# Sequence edits in a minibinder against a fungal decarboxylase domain protein

The target is an oxo-4-hydroxy-4-carboxy-5-ureidoimidazoline decarboxylase domain-containing protein from Mucoromycota.

Target sequence: MSNLIPISELNELSYEEFINKINILFETALPLANALYSSRPFASYTSLISSATEFIQNPELPFSQKLEIINAHPRLGENKKNLSSLSLKEQGYSTNNDLSQNESNTVNEDEIVNTILQELNYKYEEKFGFRFVIFVNGRSRKEIIPILQDKLENGNRDDELKRGLLDMMNIANDRLRRCQN

Starting binder sequence: GNPFALPGEERDAYFRRRREEDLGKLLRLFIRAIKAGPDPDKNSTIILGYNFLMGALKDPDLSPEGRAAIAGDLAELKALFPPWMAEVRRRAQ

The two are predicted to dock like this:
Amino acid sequence: MSNLIPISELNELSYEEFINKINILFETALPLANALYSSRPFASYTSLISSATEFIQNPELPFSQKLEIINAHPRLGENKKNLSSLSLKEQGYSTNNDLSQNESNTVNEDEIVNTILQELNYKYEEKFGFRFVIFVNGRSRKEIIPILQDKLENGNRDDELKRGLLDMMNIANDRLRRCQN
Amino acid sequence: GNPFALPGEERDAYFRRRREEDLGKLLRLFIRAIKAGPDPDKNSTIILGYNFLMGALKDPDLSPEGRAAIAGDLAELKALFPPWMAEVRRRAQ
């Protein structure tokens, strides 16, 4: 099973069941969940994600709700055991043969990269007041470091919030594509 | 919890302490990596992280206690990096 039910079944679910099912596509905060639930029926998962995109782009959406939505997404470089299987793949972790990595005293590149990202995440959140979110799109966590540094140096709060929310939609579309294969 | 819910001075102290702990961890990781010698699969990440770390350690907002806690490791890393970098360059020839 690809873990996505037919859209016709999703349209008929109770509120709690609906939220549980869409969590595959989004780490769903309540403002987004409520907007999507109220917008049923959907013709497709593509139209569901389009509806979410329209919601987060709405100028009337309160800033506090935008923060709730973006802060539900996991941090890049976060502890692996707090990540879903899709988030692990998105961050570039293997799920099968990596159980034995980091067993020796040999320095692990992942540990270095994640420690740098943890410092950068704290600086980003201190400056902007919300989590850094980016659709990695096949890039490694290491390749994101200079991008995050550039956002810290040159980005502004409003543009970063808009970009991060839109990238959550790009992530949802990528997750949908993966579930359909 | 949410460090942004703390009063301003407590929030600033929280982020400063967390940052100083992360920087200390990174110093120790780099010392280990450099002592292990160059590795073609890791060299670019170590160079990137070293440059990041040297920039981050110049931040005037680091506390005197934080600077004192890392001073020995910082001195060791600064002594180890140039010969390591020279060896990276030599192997790339």

Every structure described here, like every gain, loss or tie in binding, is computed rather than measured.

Step 1. Does R19N improve predicted binding, or is it a liability? Neither; it is about neutral. Arg19, in the binder's first helix, forms a salt bridge with target Glu119 but also lies near the positive charge of target Lys123. Asparagine gives up both relationships and rests against target Tyr122, while binder Arg32 loses its hydrogen bond to the backbone of target Asn105. Removing an attraction and a repulsion together may roughly cancel out. The starting design remains the running best.

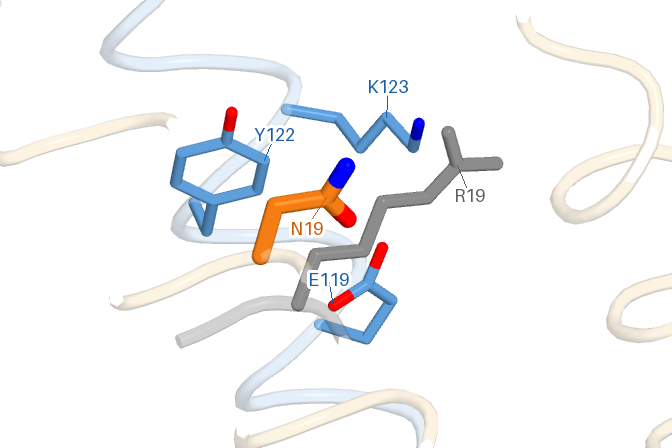
R19N is shown with target Glu119, Tyr122 and Lys123, with the old side chain in gray, the new one in orange and the target's residues in blue. Here and below, any dashes link polar atoms that lie close in one sampled model; some don't hold up in repeat predictions, and the text doesn't count them.

Step 2. T45Y: keep or toss? Toss; predicted binding worsens. Thr45, in the binder's second helix, hydrogen-bonds to target Glu109 and Lys142 and fits against target Ile112. The tyrosine cannot be placed reliably, so its contacts are unknown. A reasonable inference is that the site suits a short side chain with its hydroxyl near the backbone, a geometry that tyrosine cannot reproduce.

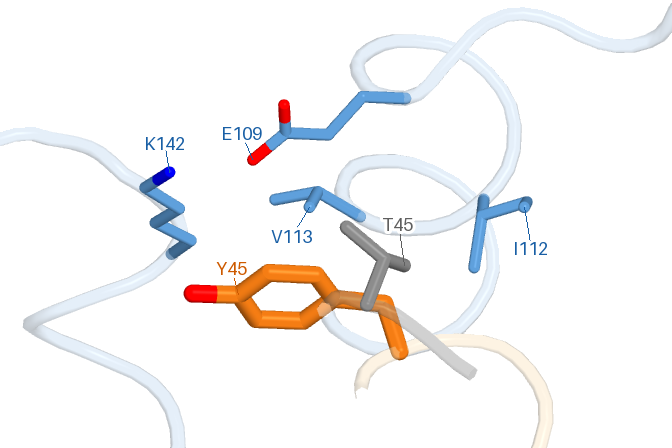
T45Y is shown with target Glu109, Ile112, Val113 and Lys142.

Step 3. Is D22A bad news for binding? No, it is very good news, with a large predicted gain. Asp22, in the binder's first helix, holds a negative charge close to that of target Glu119. Alanine removes the charge and nestles against target Gln118 and Glu119, so relief of repulsion is the likely cause. Elsewhere, binder Arg11 gains hydrogen bonds to the backbone of target Glu125 and Glu126, although some contacts lapse, including that of binder Leu48 with target Ile145. D22A joins the running best.

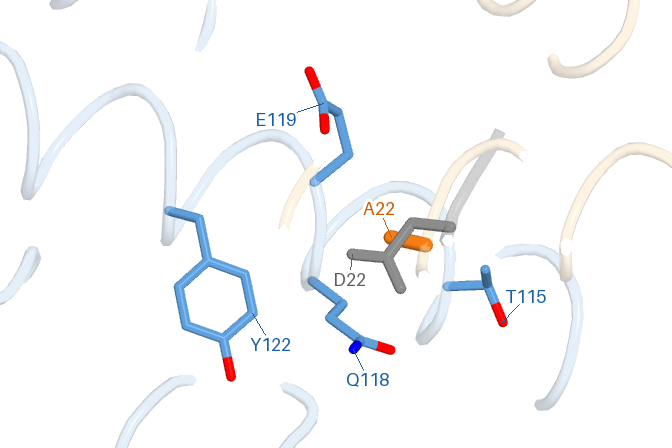
D22A is shown with target Thr115, Gln118, Glu119 and Tyr122.

Step 4. With P82E, would the binder be expected to hold the target more firmly? No, less firmly. Position 82 lies in the binder's third helix, and neither proline nor glutamate makes lasting contact with the target, so the contacts do not explain the loss. Proline's restricted backbone may help set the binder's own shape here. Pro82 stays.

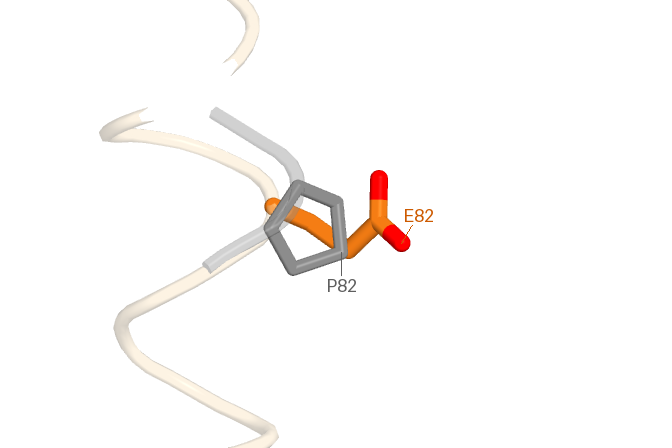
P82E is shown, with no target residue near enough to draw.

Step 5. If we introduce F30W, does predicted binding go down? Yes, it drops sharply. Phe30, in the binder's first helix, lies against target Ile112, and the model gives no dependable position for the tryptophan. Both side chains are aromatic and largely nonpolar, which points to size: the larger ring system may not fit in the space beside target Ile112. The edit is discarded.

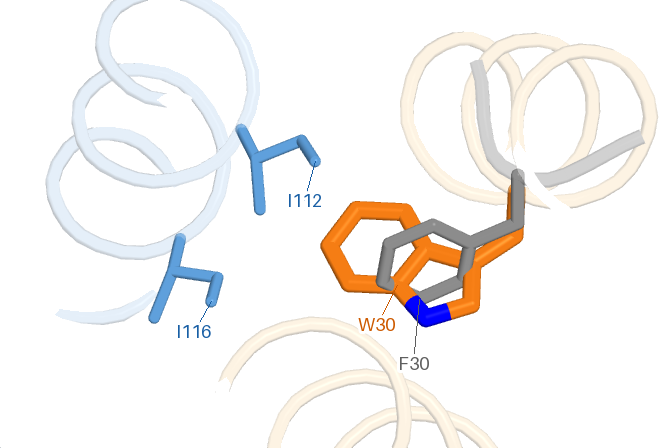
F30W is shown with target Ile112 and Ile116.

Step 6. Is the binder improved by D12K? It appears so; predicted binding strengthens. Asp12, in the binder's first helix, sits near target Glu126, another negative residue. Lysine only grazes that glutamate, and binder Arg11 loses its hydrogen bond to the backbone of target Glu125. The gain therefore probably comes from replacing repulsion with a favorable charge, which can act without a close salt bridge. The running best now carries D12K/D22A.

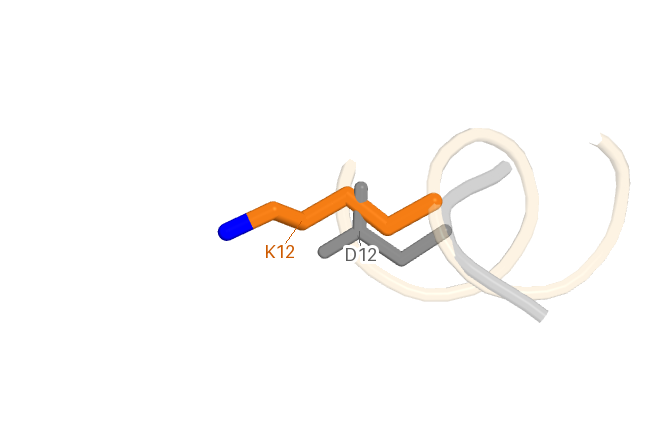
D12K is shown, with no target residue near enough to draw.

Step 7. Does L29K improve predicted binding, or is it a liability? It is a serious liability. Leu29, in the binder's first helix, sits against target Val107, Glu111 and Thr115. Lysine keeps only the contact with Val107 and forms no salt bridge with Glu111. The bond from binder Arg11 to the backbone of target Glu125 returns, but evidently does not compensate. This position seems to need nonpolar packing even with an acidic neighbor, and Leu29 is retained.

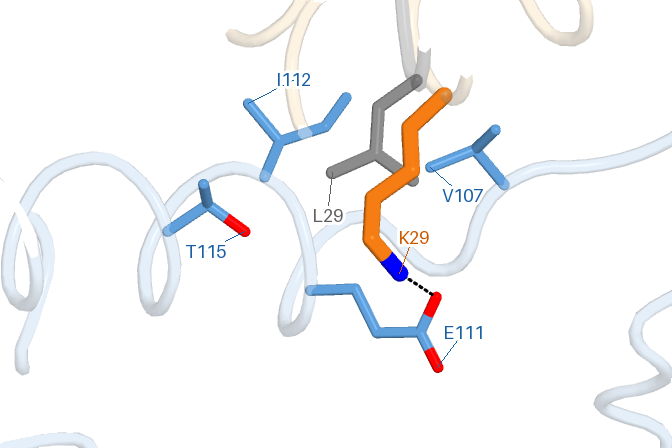
L29K is shown with target Val107, Glu111, Ile112 and Thr115.

Step 8. F4M: keep or toss? Either would do, since predicted binding is about the same. Phe4, in the loop near the binder's N-terminus, touches target Asn71, Glu125, Gly129, Phe130 and Arg131. Methionine loses Asn71 and Arg131 but keeps the rest, while binder Arg11 gains contact with target Glu126 and a hydrogen bond to the backbone of Glu125. A flexible nonpolar side chain apparently covers enough of this patch. With no gain, the running best keeps Phe4.

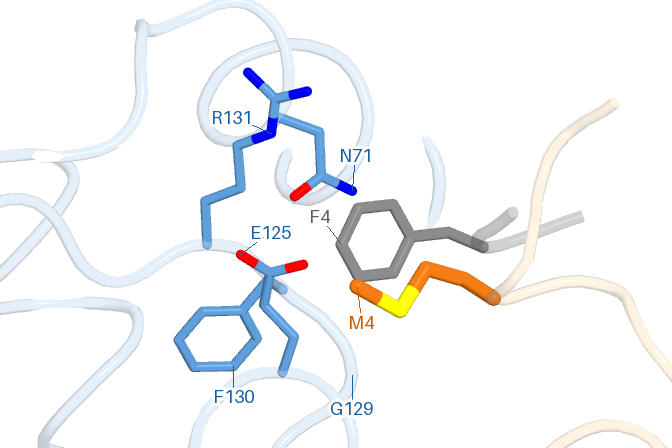
F4M is shown with target Asn71, Glu125, Gly129, Phe130 and Arg131.

Step 9. Is F15W bad news for binding? Yes, the prediction is much worse. At this position in the binder's first helix, either ring contacts target Tyr122, Glu125 and Glu126. The differences lie nearby, where salt bridges break between binder Arg19 and target Glu119 and between binder Asp59 and target Lys123. Binder Ala22 gains contact with target Tyr122, and binder Arg19 escapes the charge of target Lys123, but these seem poor compensation. The extra bulk may shift the interface enough to separate the charged pairs. Phe15 stays.

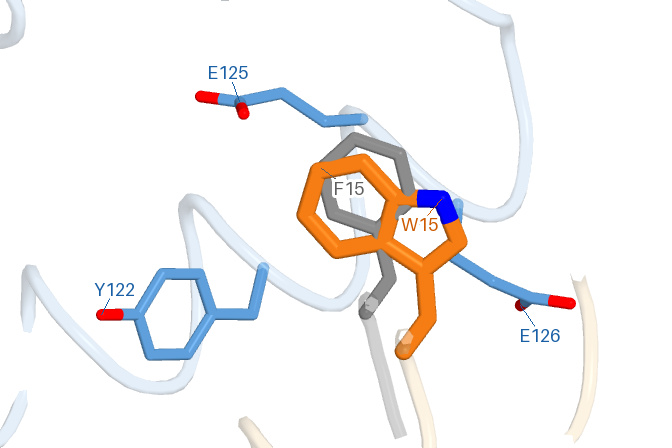
F15W is shown with target Tyr122, Glu125 and Glu126.

Step 10. With W84F, would the binder be expected to hold the target more firmly? No, about as firmly as before. Neither residue engages the target consistently from this position in the binder's third helix. The smaller aromatic ring presumably serves the fold about as well, and the running best keeps Trp84.

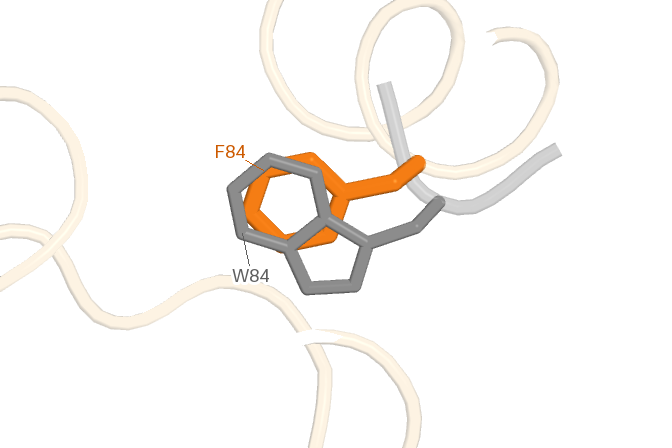
W84F is shown, with no target residue near enough to draw.

Step 11. If we introduce F52Y, does predicted binding go down? No, it goes up. Phe52, in the binder's second helix, rests on target Ile116, Glu119 and Leu120. Tyrosine preserves the nonpolar contacts with Ile116 and Leu120 and adds a hydrogen bond to Glu119. Binder Arg11 also regains its bond to the backbone of target Glu125 and settles against Glu126. The likely advantage is a hydroxyl that finds a partner while the ring keeps its packing. F52Y is carried forward.

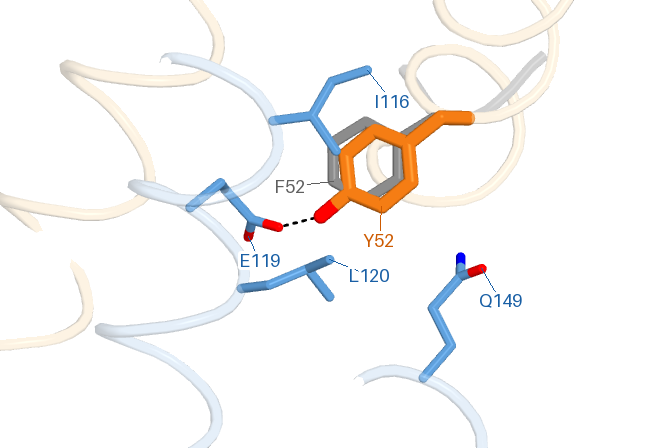
F52Y is shown with target Ile116, Glu119, Leu120 and Gln149.

Step 12. Is the binder improved by L23I? It appears not; predicted binding hardly changes. Leu23, in the binder's first helix, leans on target Glu119, and isoleucine does the same. The two have the same size and differ in where they branch, which this contact seems to tolerate. Leu23 remains.

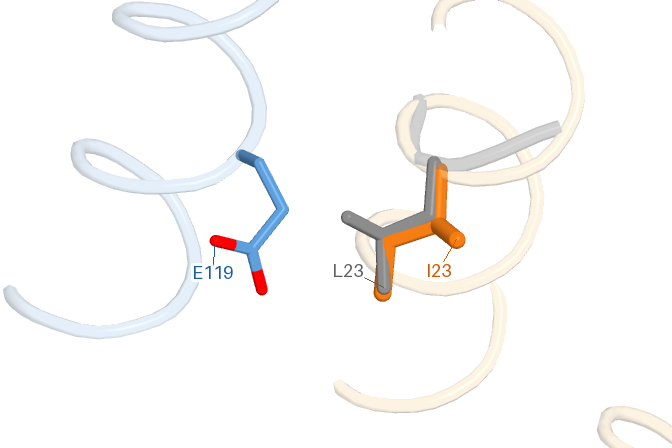
L23I is shown with target Glu119.

Step 13. Does F30L improve predicted binding, or is it a liability? It improves it. In the binder's first helix, Phe30 presses on target Ile112, whereas leucine only brushes it. Binder Leu29 now reaches Ile112, and binder Leu26 loses contact with target Ile112 and Thr115, so the contacts alone do not clearly explain the gain. Together with the tryptophan result in step 5, it suggests a crowded spot where a smaller side chain lets its neighbors settle. F30L enters the running best.

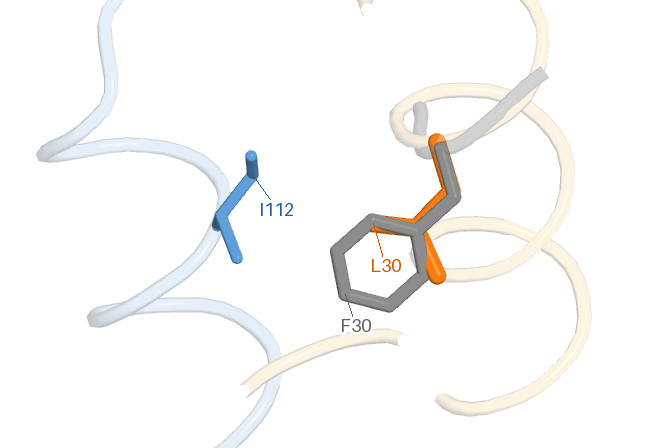
F30L is shown with target Ile112.

Step 14. I46V: keep or toss? Either; predicted binding is essentially unaffected. Ile46, in the binder's second helix, makes only glancing contact with target Ile112, as does valine. The methyl group that is trimmed away probably contributes little to the interface. The running best keeps Ile46.

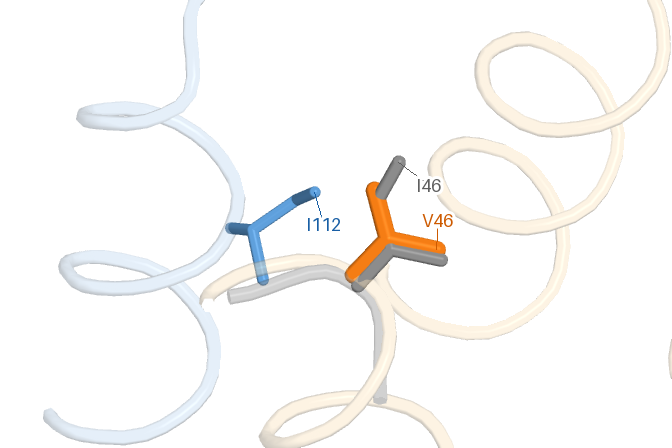
I46V is shown with target Ile112.

Step 15. Is R18W bad news for binding? No, it is predicted to be neither good nor bad. Arg18, in the binder's first helix, lies against target Tyr122, and tryptophan takes over that contact. Both offer a flat surface to an aromatic ring, so covering the tyrosine may matter more here than charge does. Arg18 is retained.

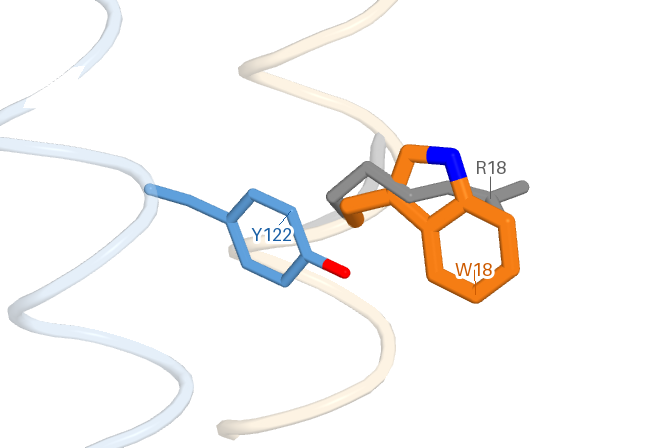
R18W is shown with target Tyr122.

Step 16. With L29M, would the binder be expected to hold the target more firmly? No, about as firmly as before. Leu29, in the binder's first helix, now contacts target Val107, Glu111 and Ile112, and methionine trades Val107 for Thr115. Set beside the lysine of step 7, this suggests that the site accepts different nonpolar shapes much more readily than a positive charge. Leu29 stays.

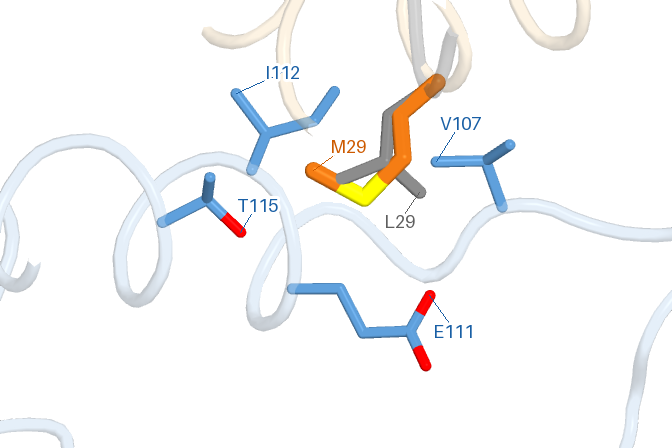
L29M is shown with target Val107, Glu111, Ile112 and Thr115.

The best design overall carries D12K/D22A/F30L/F52Y. Its predicted binding is far better than that of the start, and its interface is modelled with confidence.

Final binder sequence: GNPFALPGEERKAYFRRRREEALGKLLRLLIRAIKAGPDPDKNSTIILGYNYLMGALKDPDLSPEGRAAIAGDLAELKALFPPWMAEVRRRAQ

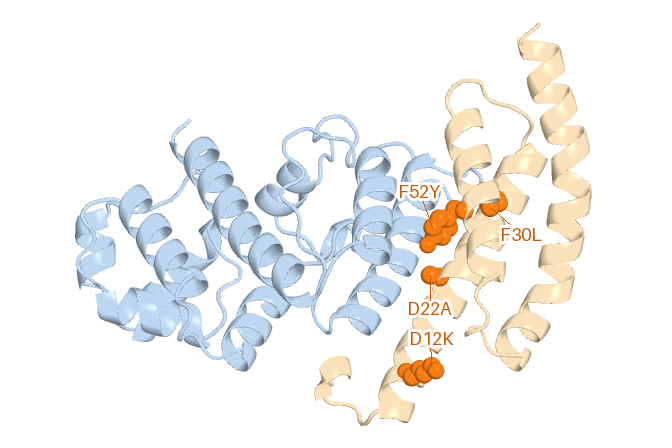
The whole final complex is shown with the target in pale blue, the binder in pale orange and the side chains changed by D12K/D22A/F30L/F52Y as orange spheres.

The predictions favor a binder that respects the negative charges along the target helix bearing Glu119 and Glu126. That means a small neutral residue at binder position 22 and lysine at 12, with aspartate avoided at both. Target Glu119 is met by a hydrogen bond from binder Tyr52, whose ring also covers target Ile116 and Leu120, and by a salt bridge from binder Arg19, although asparagine at 19 does about as well in the starting design.

Around target Tyr122, Glu125 and Glu126, the predictions prefer phenylalanine to tryptophan at binder position 15, with binder Arg11 bonding to the target backbone nearby. Binder position 18 accepts arginine or tryptophan, and position 4 phenylalanine or methionine. Around target Val107 and Ile112, medium-sized nonpolar side chains are favored: leucine or methionine at binder position 29 and leucine at 30. Binder Thr45 supplies hydrogen bonds to target Glu109 and Lys142, and binder Arg32, Lys42 and Ser44 add polar contacts whose importance is untested.

Conservative swaps at binder positions 23, 46 and 84 make little predicted difference. The binder edits to avoid, by these predictions, are glutamate for Pro82, tyrosine at 45 and, above all, lysine at 29 or tryptophan at 15 or 30.